A tryptophan on a helix, flanked by hydrophobic side chains and arginines, marks this site on a Eubacteriales polymerase/histidinol phosphatase N-terminal domain-containing protein.

Target: MTFDFHTHTVYSPGTFRPHGKGTMEENVRAAVEKGLDAVAISDHGPGHLFYGEDRNKLPEMREEIRRLQEKYPQIRIFLSVEANVIQNHGNCLDVQPEEFSRYDFVLAGYHFGTLHAHMLGNWMDSRGIRLPGTRRALTRANTAMNIAAVRSNNLRMLTHPGDKGRVDMAALARACAETDTWMEISTWHSHLTVEEIRIAMKEDVKFVISSDAHTPDRVGSFEGGLARAFEAGLPTERIVNIEER

Starting minibinder: QVTTLELGPEDYDILMFYKLYLQTPLFSVSSEFDPEKDRFKFTINLKDPETGEKYKYEVFIPR

Backbone model:
């Protein structure tokens, strides 16, 4: 494993409970100790009600990356964001198109804790709380929203697809393949699942195994994602951040 | 009939948001702390708008 694309820091601070729990430097040190070639700082998009990053802190985050890059020349350090997929119009994200240049690349995913359509229904469905007659409509709406997001933006990766919002995985994987958007196999969220990988790999899409670390000790932790990729029969050449050395 | 769920820290933030900001005739959330078991209890009441049928969920989240 060469690159952890998905890590969080105290720049995703939390509201009722702490969320990102390490400094950027602690994440970089953990990545260096694990022998990674690269690591990304990819805190949650600013539209998240409870743990979204502060847009006003981006200049200081970029300056901190610059200093850390000088201090740790052995590893490439990227600034990214895990934007929230929030709607099926405009650019669909809580990160505006003109803001993309502030980051080296942009990730996006669906999360609970935004003010946008279907959050209550998706939360209830995912938790087994009774929601009669709405599952198919939610699946269609979530699928359309995620497809619109990947088609409207230059996204590097769609994070933990299928988590928290039920989707038509075949349709989503096709859209990702067509847009050269990678699909995440998240170690922490356990999505894509083995079955989701088997569905998605029928399309010409590429995959990334990531930690989704919220503490420095989990940076570069790929075992759960690797195990699911192996069980699904996913060839290593389909996984962007794996190298035979 | 009351359905019991055990959920985690992510759901605490979400349920607190619903309790504070999303109270309707069809969906309500209340909470209390159980000091004996050292956990939060959220009570969710739902009403089906078409049938009027009511559902109750008790959700437990560790402190």
């Amino acid at each position: 494993m060469t690159f952890d694309f998905h890590t969080h820091t105290v720049y995703s601070p939390g509201t009722f409970r702490p969320h990102g729990k390490g400094t950027m430097e602690e994440n970089v040190r953990a990545a260096v100790e694990k022998g990674l070639d690269a690591v990304a700082i990819s805190d949650h998009g600013p539209g998240h009600l409870f743990y979204g990053e502060d847009r006003n802190k981006l200049p200081e985050m970029r300056e901190e990356i610059r200093r850390l890059q000088e201090k740790y020349p052995q590893i490439r350090i990227f600034l990214s964001v895990e934007a929230n997929v929030i709607q099926n119009h405009g650019n669909c994200l809580d990160v505006q198109p003109e803001e993309f240049s502030r980051y080296d690349f942009v990730l996006a995913g669906y999360h609970f804790g935004t003010l946008h359509a279907h959050m209550l229904g998706n939360w209830m469905d995912s938790r087994g709380i009774r929601l009669p007659g709405t599952r198919r409509a939610l699946t269609r709406a979530n699928t359309a929203m995620n497809i619109a997001a990947v088609r409207s933006n230059n996204l590097r990766m769609l994070t933990h697809p299928g988590d928290k919002g039920r989707v038509d995985m075949a349709a989503l994987a096709r859209a990702c393949a067509e847009t050269d958007t990678w699909m995440e196999i998240s170690t922490w969220h356990s999505h894509l699942t083995v079955e989701e990988i088997r569905i998605a790999m029928k399309e010409d899409v590429k995959f990334v195994i990531s930690s989704d670390a919220h503490t420095p000790d989990r940076v570069g932790s790929f075992e759960g994602g690797l195990a699911r990729a192996f069980e699904a029969g996913l060839p290593t050449e389909r996984i962007v951040n794996i190298e035979e050395r | 009939q009351v359905t019991t769920l055990e959920l985690g820290p992510e759901d605490y933030d979400i349920l607190m948001f619903y309790k504070l900001y999303l109270q309707t005739p069809l969906f309500s959330v209340s909470s209390e702390f159980d000091p004996e078991k050292d956990r939060f209890k959220f009570t969710i009441n739902l009403k089906d708008p078409e049938t009027g049928e009511k559902y109750k969920y008790e959700v437990f989240i560790p402190r």

All structures and binding changes here are computed, not measured. Each candidate makes swaps in the template, the best binder so far.

Binder Y18 touches target M119, L120 and W123, while Y55 hydrogen-bonds to target R130. Does binding get better or worse with Y18→Q + Y55→F?

Neither, by prediction. Q18 loses M119, and F55 touches R130 without the hydrogen bond, suggesting that neither lost interaction is essential.

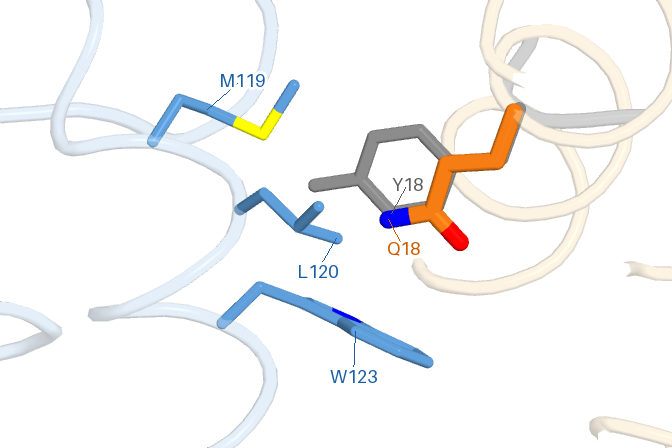
Y18→Q beside target M119, L120 and W123, with the old side chain gray, the new orange and the target blue. The close-ups each come from a single predicted structure, whose polar contacts are dashed; a bond that most other predictions lack is treated as absent in the text.

Binder D48 only grazes target P132. Could Y18→F + D48→Y, which also alters that helix tyrosine, weaken the interaction?

Unlikely; it is predicted to strengthen it, and this becomes the template. F18 keeps target L120 and W123, while Y48 rests against P132. Aromatic rings stack well on proline, which may help, although neither swap is tested alone.

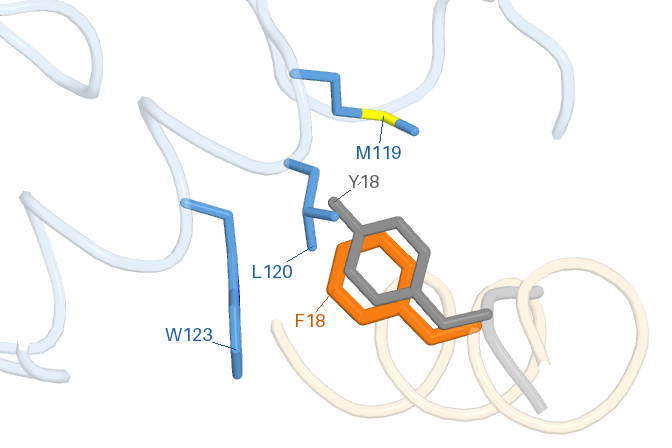
Y18→F beside target M119, L120 and W123.

Binder M16 leans on target F16, and K56 has no lasting contact. Is M16→H + K56→E likely to make the binder stickier?

No, predicted binding is about unchanged. H16 still meets F16 and E56 stays free, so the interface apparently notices little.

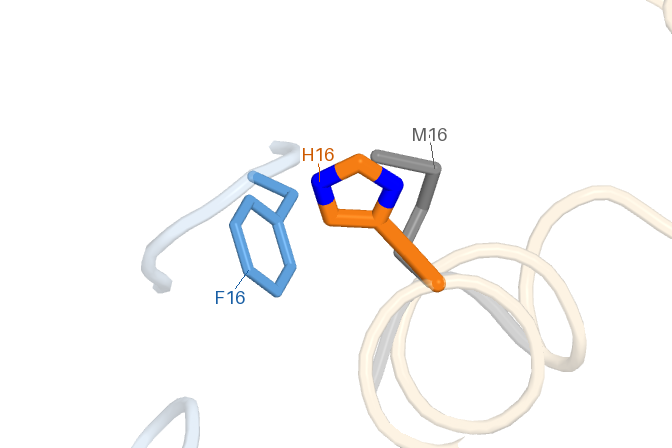
M16→H beside target F16.

Binder D11 hydrogen-bonds to target W123 and pairs with R127, while Y12 touches target F16 and R17. Would D11→W + Y12→E hold more firmly?

No, far less firmly in the prediction. No reliable pose emerges. Losing both a charge pair and aromatic packing is a plausible cause.

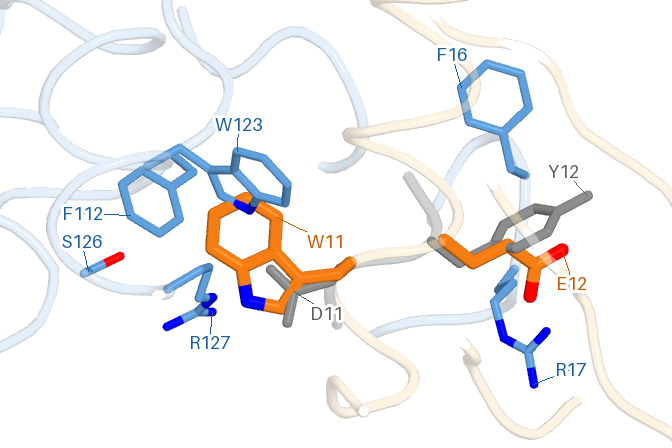
D11→W + Y12→E laid onto the earlier pose, near target F16, R17, W123 and R127.

Binder Y55 and Y57 both hydrogen-bond to target R130, Y57 through that residue's backbone while also touching I129. Is binding better or worse with Y55→F + Y57→D?

Worse, as modelled. The pose shifts: F55 meets target I129, D57 pairs with R127, and binder P9 and E10 reach target W188. Binder L5 loses I129, D11 loses its bonds to W123 and R127, and E10 nears the like-charged target D163. The new contacts probably cannot repay those costs.

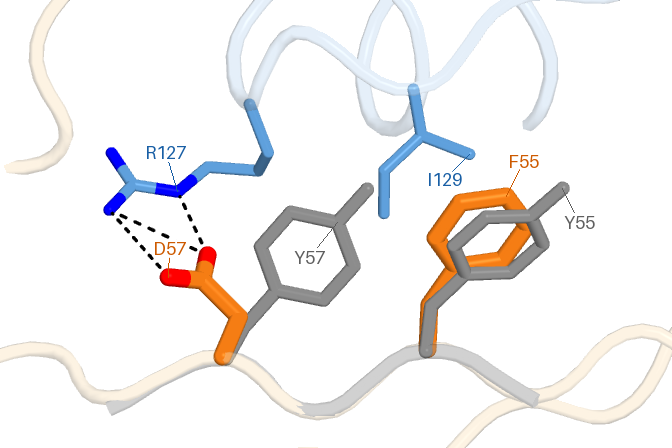
Y55→F + Y57→D near target R127 and I129, with the old binder laid onto the new pose.

Binder P9 brushes target R17, and M16 touches target F16. Could P9→E + M16→L weaken the interaction?

Unlikely; it is expected to stay similar. E9 settles against R17 while L16 lets go of F16. These changes may cancel, or both may be minor.

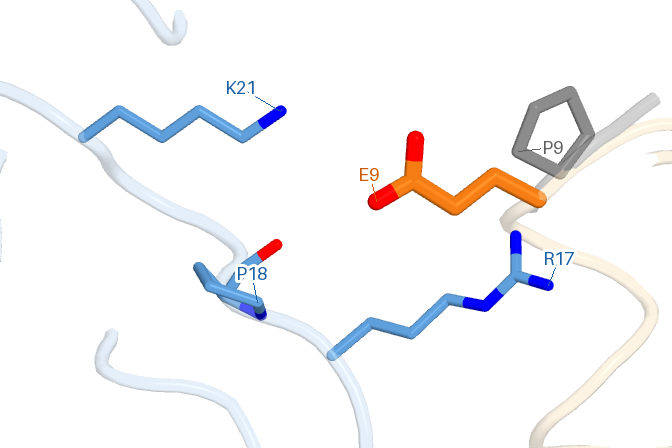
P9→E beside target R17, P18 and K21.

Binder D13 lies against target F16 and F50, and binder F17 against L49, F50 and M119. Is D13→Y + F17→I likely to be stickier?

No, it is predicted to be less sticky. Y13 keeps both neighbors, but I17 loses L49, and binder Y12 and M16 leave target F16. Isoleucine may reach too little, or tyrosine may crowd the helix.

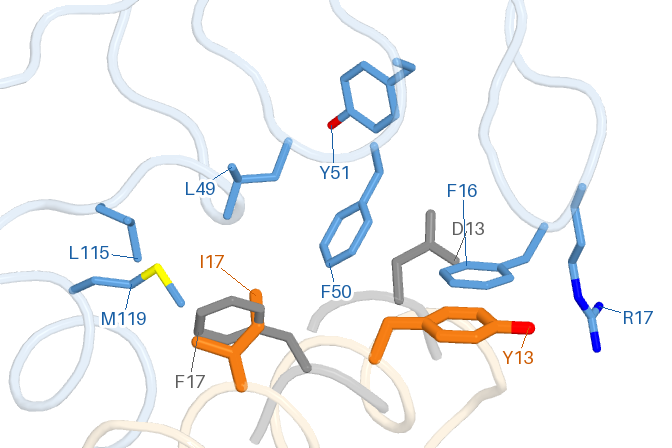
D13→Y + F17→I near target F16, L49, F50 and M119.

Binder P9 skims target R17, whereas S31 has no steady partner. Would P9→E + S31→V give a firmer hold?

No, the computed hold is about as before. E9 forms a salt bridge with R17, perhaps worth little because water competes for both charges. V31 stays clear of the target.

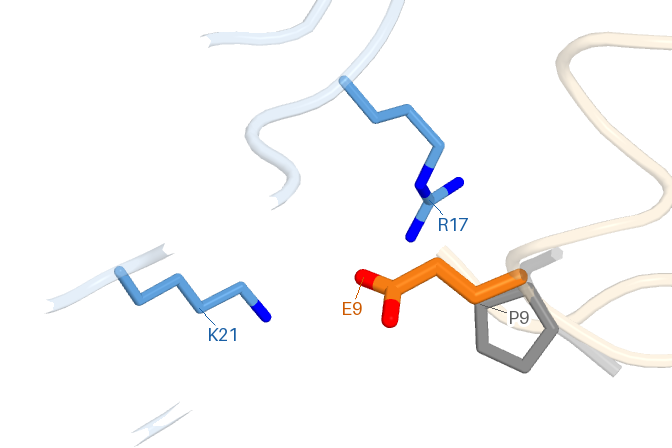
P9→E beside target R17 and K21.

Neither binder V2 nor S31 contacts the target consistently. Does V2→T + S31→E improve or worsen binding?

Neither, the prediction says. The replacements also sit outside the interface, which probably explains it.

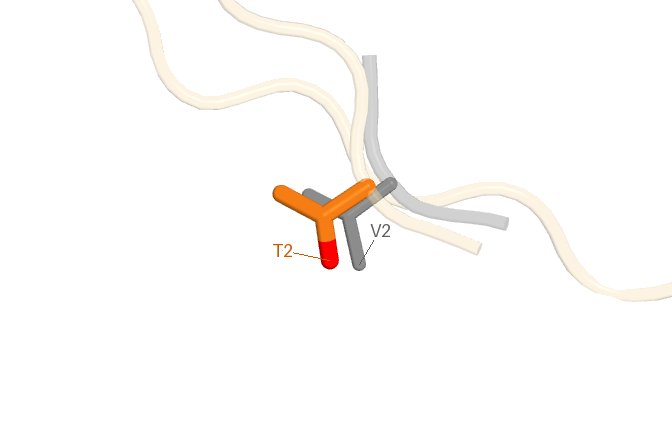
V2→T, with no target residue close enough to draw.

Binder L5 touches target I129, while L15 and I44 press on target W123. Could L5→A + L15→I + I44→N weaken the interaction?

Yes, predicted binding falls sharply, with no dependable pose. Shrinking, reshaping and adding polarity to these hydrophobic side chains may spoil the interface or the binder's own fold.

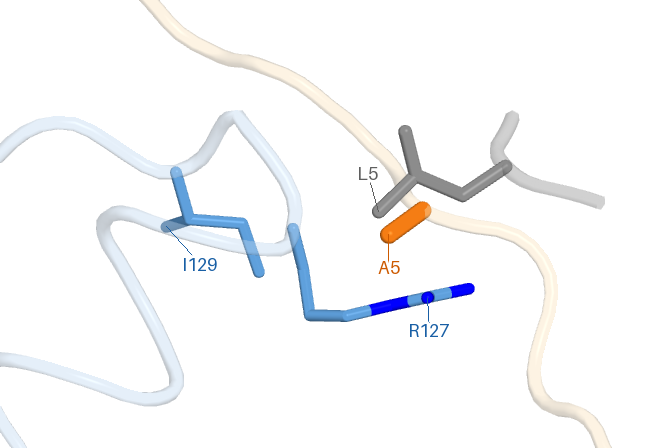
L5→A beside target R127 and I129.

Binder L26 has no regular target contact, and L46 rests on target M124. Is L26→S + L46→I likely to make the binder stickier?

Yes, stickier by prediction, and both swaps join the template. S26 remains free, I46 only grazes target M124 and I129, and binder E53 gains a salt bridge with target R130. A subtle resettling may help, but the swapped residues' own contacts do not explain the gain.

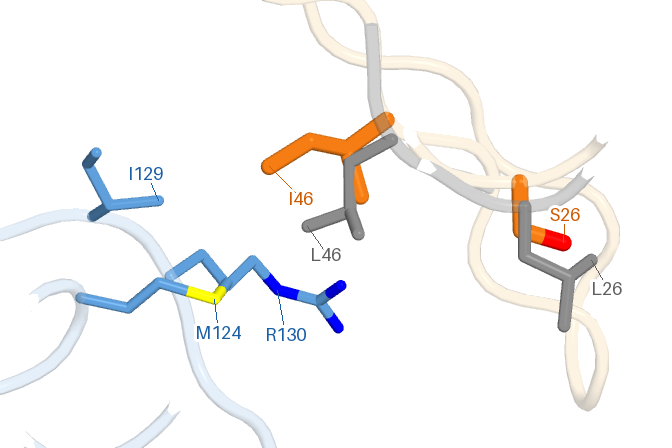
L26→S + L46→I, with target M124, I129 and R130.

Binder D11 bonds to target W123 and R127, and L15 also touches W123. Would D11→E + L15→F hold more firmly?

No, the modelled hold is far weaker, and the pose is uncertain. Charge and hydrophobicity are preserved, but both side chains grow, so space near W123 may be tight.

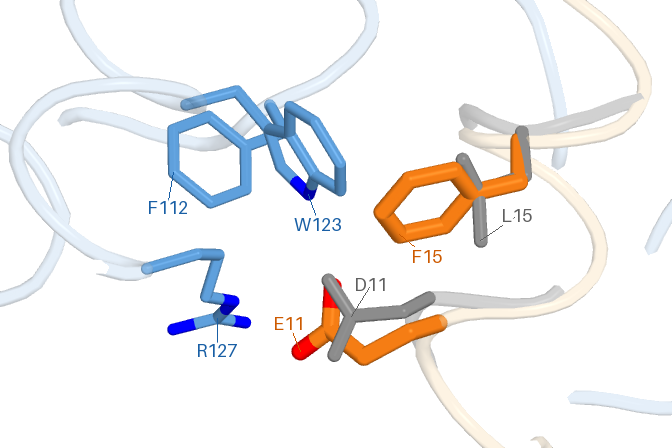
D11→E + L15→F laid onto the earlier pose, near target F112, W123 and R127.

Binder loop residues G8 and P35 lack steady contacts, while I44 touches target W123. Is binding better or worse with G8→P + P35→E + I44→L?

Better, as computed, and the template takes all three. P8 brushes target R127, E35 stays free, L44 keeps W123, and binder Y48 gains target L131. Proline may steady the start of the helix, or leucine may fit better; their shares cannot be separated.

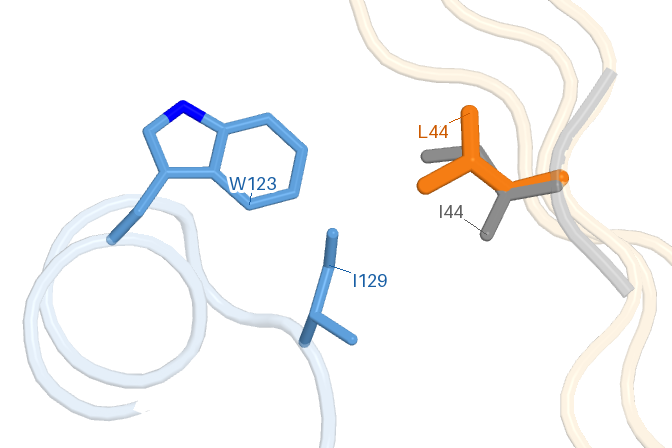
I44→L beside target W123 and I129.

Binder L7 touches target W123 and R127, and the P62 backbone hydrogen-bonds to target R17. Could L7→F + P62→K weaken the interaction?

Yes, weakening is predicted. F7 keeps both partners, but K62 loses R17. Despite gains elsewhere, binder L5, I14 and Y48 lose target I129, M119 and L131, respectively, suggesting disturbed hydrophobic packing.

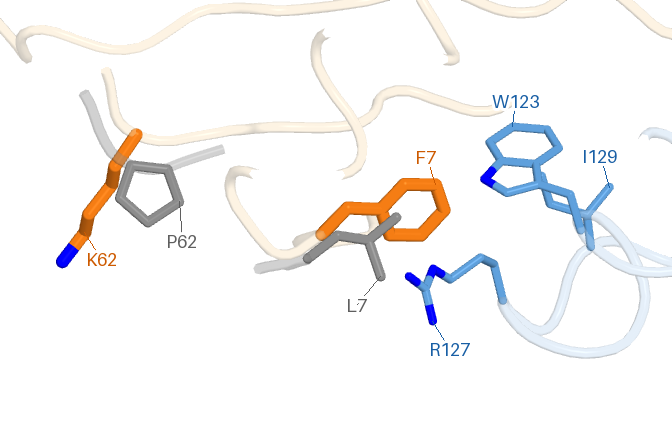
L7→F + P62→K, with target W123, R127 and I129.

Binder D13 touches target F16 and F50 and bonds to the R17 backbone. Binder Y48 lines target R130 through P132 and bonds to the R130 backbone. Is D13→F + Y48→D likely to be stickier?

No, it is expected to be less sticky. F13 keeps both aromatic neighbors and D48 keeps only P132. Both backbone hydrogen bonds vanish, as do binder E10's salt bridges, probably outweighing new packing by binder F18 and I46.

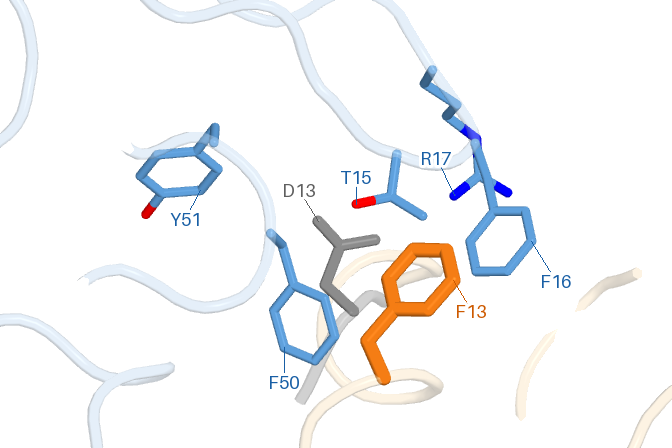
D13→F beside target F16, R17, F50 and Y51.

The best design carries G8→P + Y18→F + L26→S + P35→E + I44→L + L46→I + D48→Y. Its interface is confidently modelled, and it is predicted to bind far better than the start.

Final sequence: QVTTLELPPEDYDILMFFKLYLQTPSFSVSSEFDEEKDRFKFTLNIKYPETGEKYKYEVFIPR

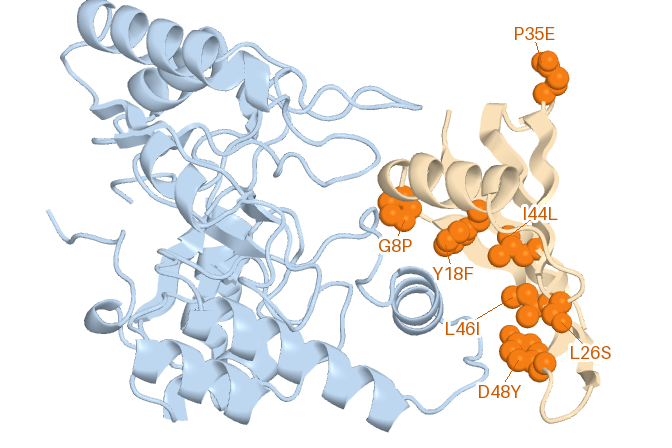
The final complex, with the target pale blue, the binder pale orange and changed side chains as orange spheres.

The predictions favor a snug hydrophobic surround for target W123, built from binder L7, I14, L15, F18 and L44, with the short acid D11 pairing with nearby R127. They also favor binder F17 against target L49, F50 and M119, small polar D13 by the target R17 backbone, and binder tyrosines 48 and 57 along the target's I129 to P132 loop. Binder acids E10, E50 and E53 complement the target's positive charges.

Because swaps come in groups, the cautions apply to combinations: avoid enlarging binder 11 and 15 together, pairing a bulky 11 with an acidic 12, eroding the hydrophobic set at 5, 15 and 44, or making changes that remove the rings at 17, 48 or 57. Binder positions 2, 9, 16, 31 and 56 appear tolerant of the swaps tried.